User: The target is profilin-1 from Caenorhabditis elegans: MSGWNAYIDTMTAAAPSIKRCAIVGAADGSVWARTEADNVFKASEEELKTFVALFNDVTQVPAKGADIEGVHYVVPRTEESLIFGKKENTGFFAVKTKSAVLIAVYEGPNEVAAQVRKAVESMQTYLNNAGY

The starting nanobody, numbered sequentially: QVQLQESGGGLVQPGGSLRLSCAASGFTFDDYYMYWVRQAPEKGLEWVSTISSSGSYTYYKDSVKGRFTVSRDNAKNTLYLQMNSLKPEDAAQYYCAADIYESGFADYRGQGTQVTVSS

Co-folded model of the target and the binder:
């Protein structure tokens, strides 16, 4: 188990509605850590490479949506370093740091979404401050 | 006072090998997971490898699996990275790191050692 799993544990502890999450390299989508076992994060290398490239121009993402784990999401909102996707009662938040993209997939209503966003943004700030 | 001192970097041709070392002091080395991270110019730090406190478990970034081997000698307070089949994309400043401040994020790093891969 890599030491990067502590980031996974921190995010899932901060927002228990996170069902799956991962930390991937911003340049190539390579997986640094992810949820495993019964909650394995199941995105392919090619899907992750395509996904992280969305951060090269987040303004184009709402028109296209985004795919992660083979699921297509509507993207109602982006910010320079944040993509928010929705599908029915599920969604994801993805945030970019200097070196990585943090992805959290959750289930639940809008109150849950706010908790998930706070958890990933807190980790984003921490990783950026550490030089990641 | 915690110190991590990396060494062993240099210039190597593609396909070549280097062995990096990291001398640790100022903490109980064999209580801590150790990490190798690297940084290419104008990029952020990238995780490369992790080794457990006893050395029994090792982890690698996918792009270096089968080429890099992390190891440690707890009697000498030294961490190693054997790098074989080096590629141009491996060129970077390499740092050893540990979770000294219990943040779980490899929160202390040495000064680094430069690895350059060119023909």
């Amino acid at each position: 188990m890599s030491g990067w799993n502590a980031y996974i544990d921190t995010m899932t502890a901060a927002a228990p509605s996170i069902k799956r999450c991962a930390i991937v390299g911003a340049a190539d989508g390579s997986v640094w850590a992810r949820t495993e076992a019964d909650n394995v994060f199941k995105a392919s290398e090619e899907e992750l490479k395509t996904f992280v490239a969305l951060f090269n121009d987040v303004t184009q993402v709402p028109a296209k949506g985004a795919d992660i784990e083979g699921v297509h999401y509507v993207v109602p909102r982006t910010e320079e370093s944040l993509i928010f996707g929705k599908k029915e009662n599920t969604g994801f938040f993805a945030v970019k740091t200097k070196s990585a993209v943090l992805i959290a997939v959750y289930e639940g209503p809008n109150e849950v979404a706010a908790q998930v966003r706070k958890a990933v943004e807190s980790m984003q700030t921490y990783l950026n401050n550490a030089g990641y | 006072q915690v110190q991590l001192q990396e060494s062993g970097g240099g210039l190597v041709q593609p396909g070549g090998s280097l062995r990096l070392s990291c001398a640790a002091s100022g903490f109980t080395f064999d209580d801590y997971y150790m990490y190798w991270v690297r940084q290419a110019p104008e990029k952020g730090l990238e995780w490369v490898s992790t080794i457990s406190s006893s050395g029994s478990y090792t982890y690698y970034k996918d792009s270096v699996k089968g080429r890099f081997t992390v190891s440690r000698d707890n009697a000498k307070n030294t961490l190693y990275l054997q790098m074989n089949s080096l590629k141009p994309e491996d060129a970077a400043q390499y740092y050893c790191a540990a979770d000294i401040y219990e943040s779980g994020f490899a929160d202390y790093r040495g000064q680094g050692t430069q690895v350059t891969v060119s023909s």

Reply: All structures and binding changes here come from a computational model that scores predicted interfaces, not from measurement.

User: The first round is E102->W/A106->P, in the binder's CDR3. What happens?

Reply: Neither old residue has reliable contacts, because the starting design has no settled position on the target. The mutant scores just as poorly and is also unplaced, so the start remains the working design.

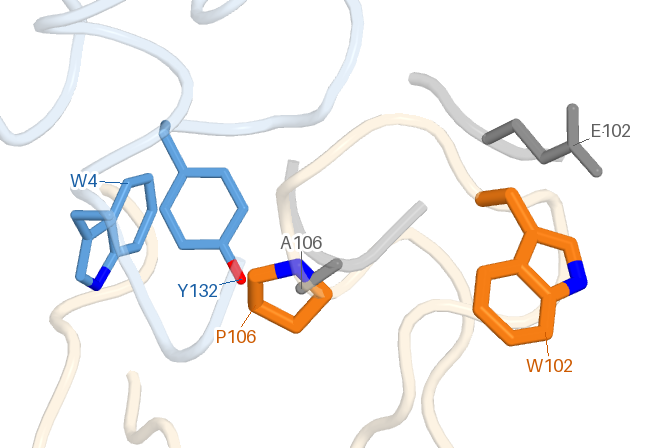
E102->W/A106->P near target W4 and Y132, with old side chains gray, new ones orange and target residues blue. These views use one predicted model apiece and draw its polar contacts as dashes; the text goes by what most predictions agree on, which may be fewer bonds.

User: And F105->I, in the same loop?

Reply: F105 likewise has no dependable partner. The score stays equally low, and the smaller side chain leaves the binder's position uncertain. The mutation is dropped.

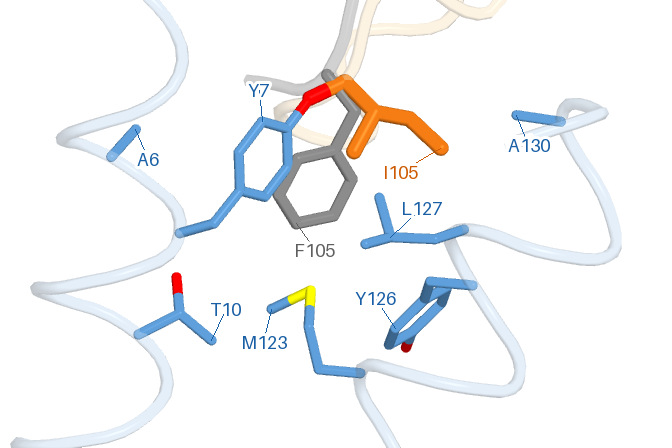
F105->I with target residues including Y7, M123 and Y126.

User: What about E102->D?

Reply: E102 has no contacts that can be trusted. This version scores far above the start and becomes the working design. The binder now takes a definite position, with D102 grazing target R117. A shorter acid may suit that positive neighbor, but so light a contact hardly explains the gain.

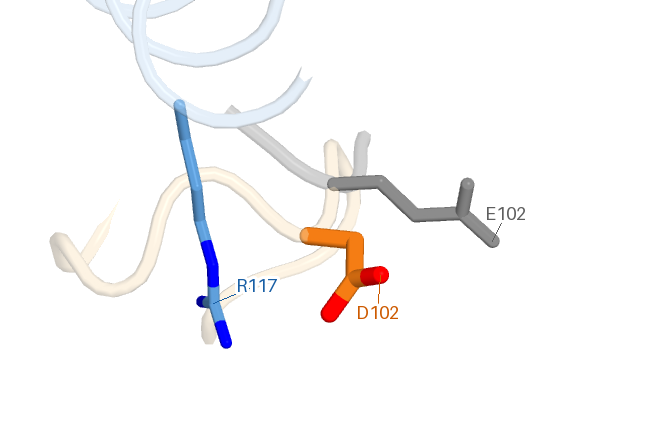
E102->D beside target R117, with the old binder overlaid on the new pose.

User: How does I100->R/D102->E/A106->P do?

Reply: In CDR3, I100 has no stable contact, D102 grazes target R117, and the A106 backbone hydrogen-bonds to target N110. The trio scores about level with the working design and is not kept. R100 and P106 find no partner, while E102 brushes target A114 and R117. The binder shifts, so target R77 meets its framework L45 and W47 instead of Y33 and Y35. Glutamate at 102 thus seems tolerable in some combinations.

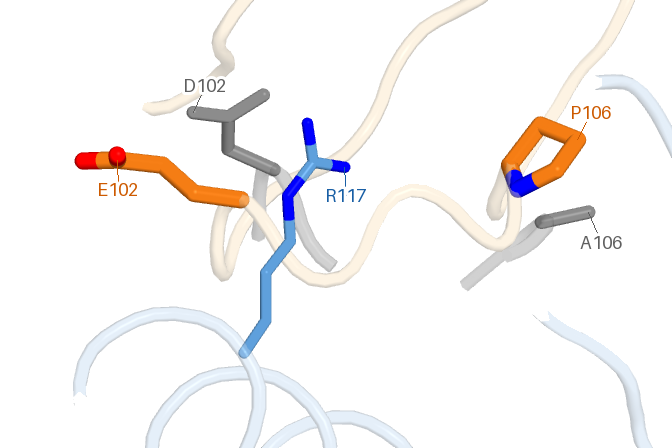
D102->E/A106->P with target R117.

User: And Y33->H/D102->E/A106->P?

Reply: Y33, in CDR1, rests against target R77, while D102 and A106 meet target R117 and N110 as before. This scores below the working design and is discarded. The binder sits differently: H33 skims target G3, P106 lies on target W4 and hydrogen-bonds through its backbone to target Y132, and E102 has no partner. Losing tyrosine's packing may contribute, but that mutation is not isolated.

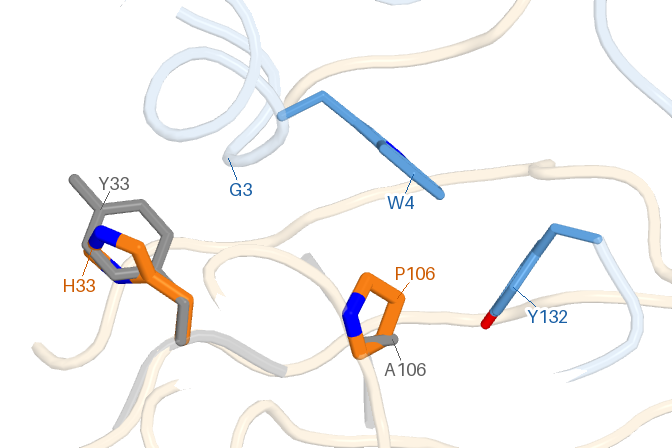
Y33->H/A106->P near target G3, W4 and Y132, with the old binder overlaid on the new pose.

User: What does S103->V do?

Reply: S103, in CDR3, sits against the target's helical A113 and A114. Valine scores far below it, so serine stays. The mutant cannot be placed reliably, perhaps because a branched side chain fits poorly with the binder as it stands.

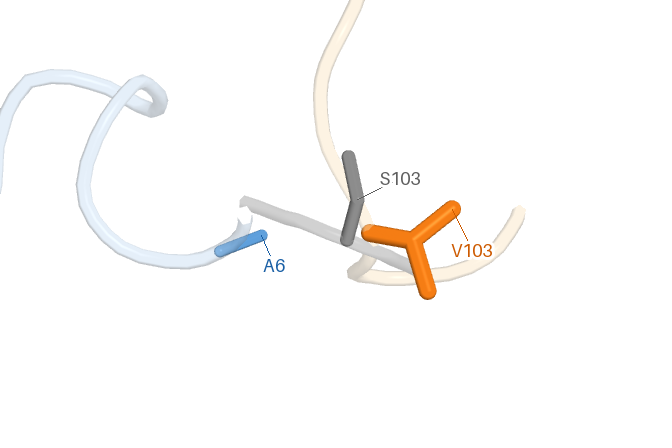
S103->V near target A6, with the old binder overlaid on the new pose.

User: What about Y33->W/Q39->R/S53->P/S103->V/A106->P?

Reply: Y33 touches target R77, S103 the two alanines, and A106 target N110. Framework Q39 and CDR2's S53 have no lasting contacts. Together the mutations score far above the working design, and all carry forward.

W33 still lies on target R77, and V103 spans target F93, N110, A113 and A114. P106 brushes target N110, while R39 and P53 remain unengaged. Binder D102 gains a salt bridge to target R77, and binder F105 leaves target F93 and A113. Valine plausibly suits this largely nonpolar patch once its surroundings change, though no single mutation can take the credit.

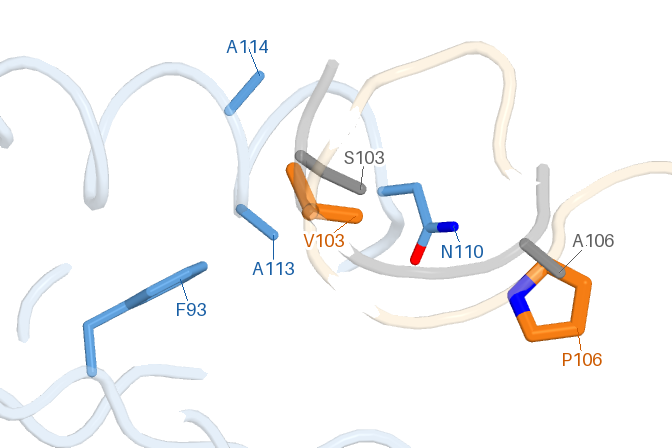
S103->V/A106->P with target F93, N110, A113 and A114.

User: How does D99->E/Y101->H fare?

Reply: In CDR3, D99 forms a salt bridge with target R77, and Y101 leans on target N110 and E111. The score is about unchanged, and the pair is left out. E99 keeps the bridge, whereas H101 loses contact, suggesting that the tyrosine's packing is dispensable.

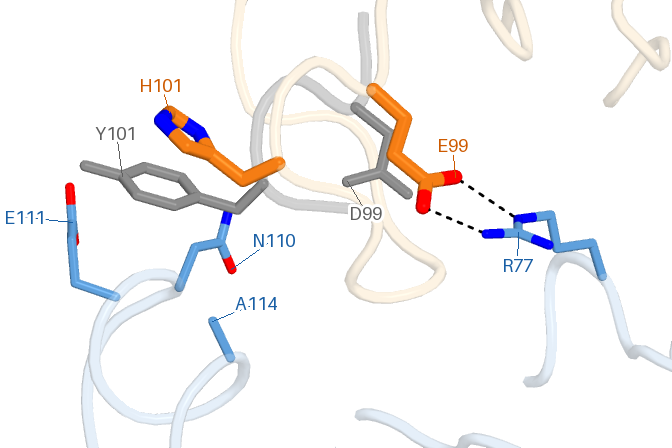
D99->E/Y101->H with target R77, N110, E111 and A114.

User: And T50->M, in CDR2?

Reply: T50 hydrogen-bonds to the backbone of target P76 and presses against target R77. Methionine scores far below threonine and is rejected. No reliable binding position remains, probably because the longer side chain lacks a hydroxyl and crowds this target loop.

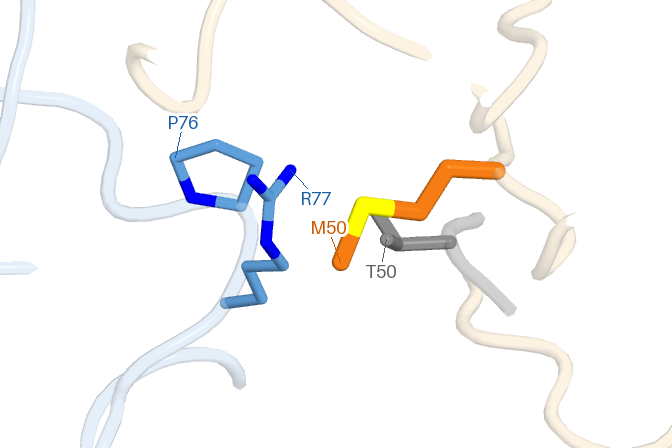
T50->M beside target P76 and R77.

User: What comes of D99->E/F105->W?

Reply: D99 pairs with target R77. F105 lies on target P76, F84, G85 and K86, its backbone hydrogen-bonded to target N110. The result scores above the working design and replaces it.

E99 retains the salt bridge, and W105 covers target V74, P76 and K86 while keeping the backbone bond. Binder P106 adds a backbone bond to target N110, though binder Y35 loses its hydrogen bond to target R77. The broader ring may fit this surface better, but neither mutation is tested alone.

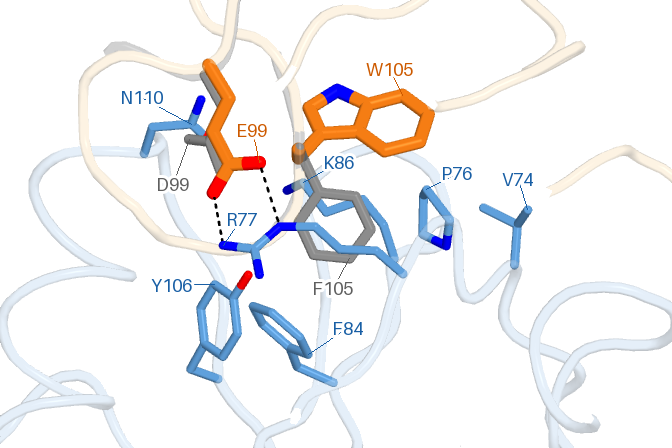
D99->E/F105->W with target residues including V74, P76, R77 and K86.

User: What about Y57->R?

Reply: Y57, in CDR2, has no consistent partner. Arginine scores roughly level and is not adopted. It makes no stable contact either, and the packing lost elsewhere appears to matter little.

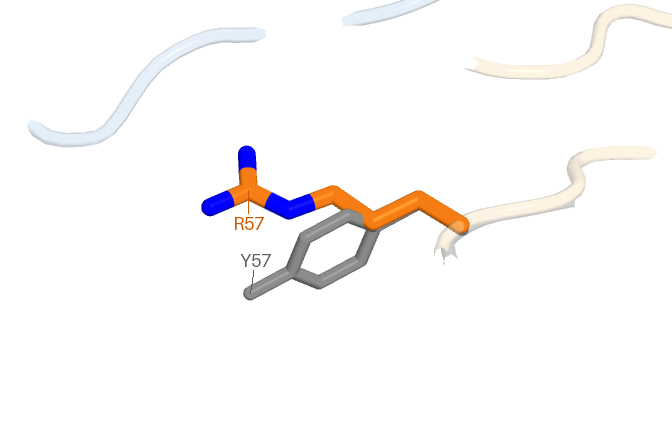
Y57->R, with no target residue close enough to draw.

User: And the reversal R39->Q?

Reply: Framework R39 does not engage the target. The two versions score alike, so R39 stays. Glutamine is equally unengaged, which suggests this position contributes little to the earlier combined gain.

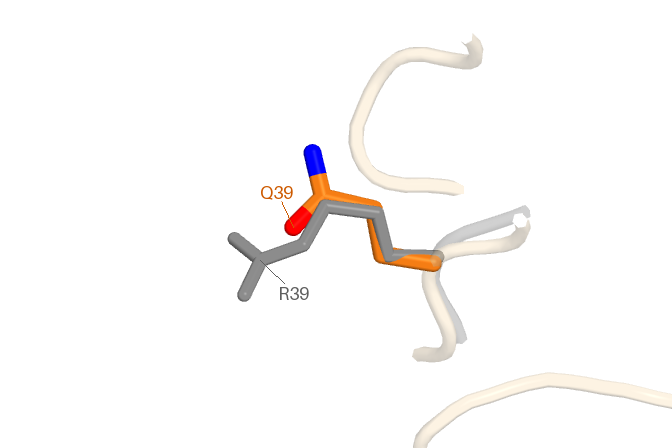
R39->Q, with no target residue nearby.

User: How does S52->D/Y57->R/Y101->H do?

Reply: S52 and Y57 in CDR2 lack stable contacts, and Y101 now only grazes target N110 and A114. This scores about even with the working design, which stands. H101 settles against target N110 and E111 without evident benefit, and the new charges find no partners.

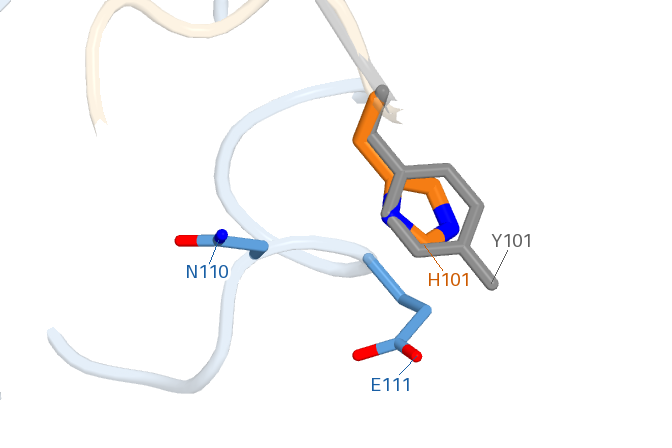
Y101->H beside target N110 and E111.

User: And K61->A/Q93->L, in the framework?

Reply: K61 lightly touches target A63, and Q93 has no partner. The score hardly moves, and neither mutation is kept. Neither new residue holds a contact. Binder W105 loses its contacts with target V74 and N110, apparently at little cost.

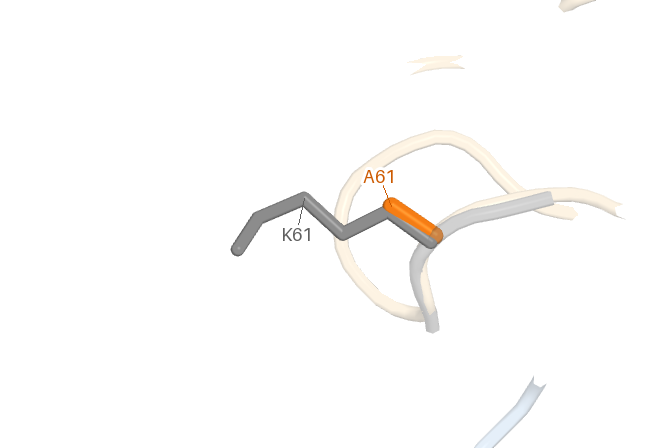
K61->A, with no target residue close enough to show.

User: Which design is best overall?

Reply: The one carrying Y33->W/Q39->R/S53->P/D99->E/E102->D/S103->V/F105->W/A106->P, which scores far above the start and has a confidently predicted interface: QVQLQESGGGLVQPGGSLRLSCAASGFTFDDYWMYWVRRAPEKGLEWVSTISPSGSYTYYKDSVKGRFTVSRDNAKNTLYLQMNSLKPEDAAQYYCAAEIYDVGWPDYRGQGTQVTVSS

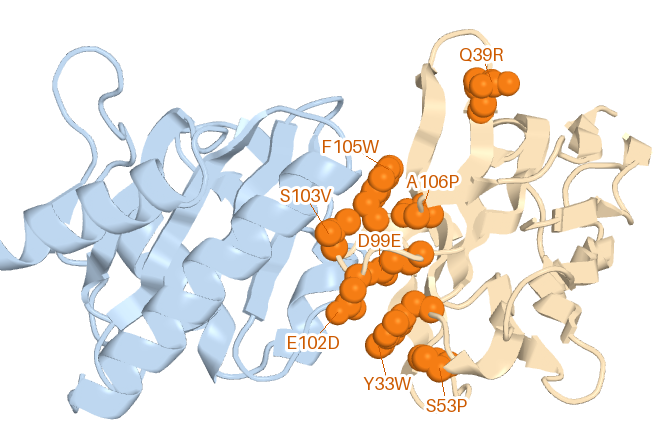
The final complex, with the target pale blue, the binder pale orange and mutated side chains as orange spheres.

User: What does this target want from a binder?

Reply: The predictions favor surrounding target R77 with acids at binder positions 99 and 102 and aromatic rings at 33 and 59, with D102 also pairing with target R117. Around target P76, they favor binder Y35, W47 and W105, plus a small hydrogen-bonding threonine at 50. Binder V103 covers target F93, A113 and A114, while the backbone at 105 and 106, along with D107, hydrogen-bonds to target N110.

They argue against methionine at 50, and against introducing valine at 103 without accompanying mutations. The substitutions tried at binder positions 39, 52, 57, 61, 93 and 101 show no clear benefit to predicted binding.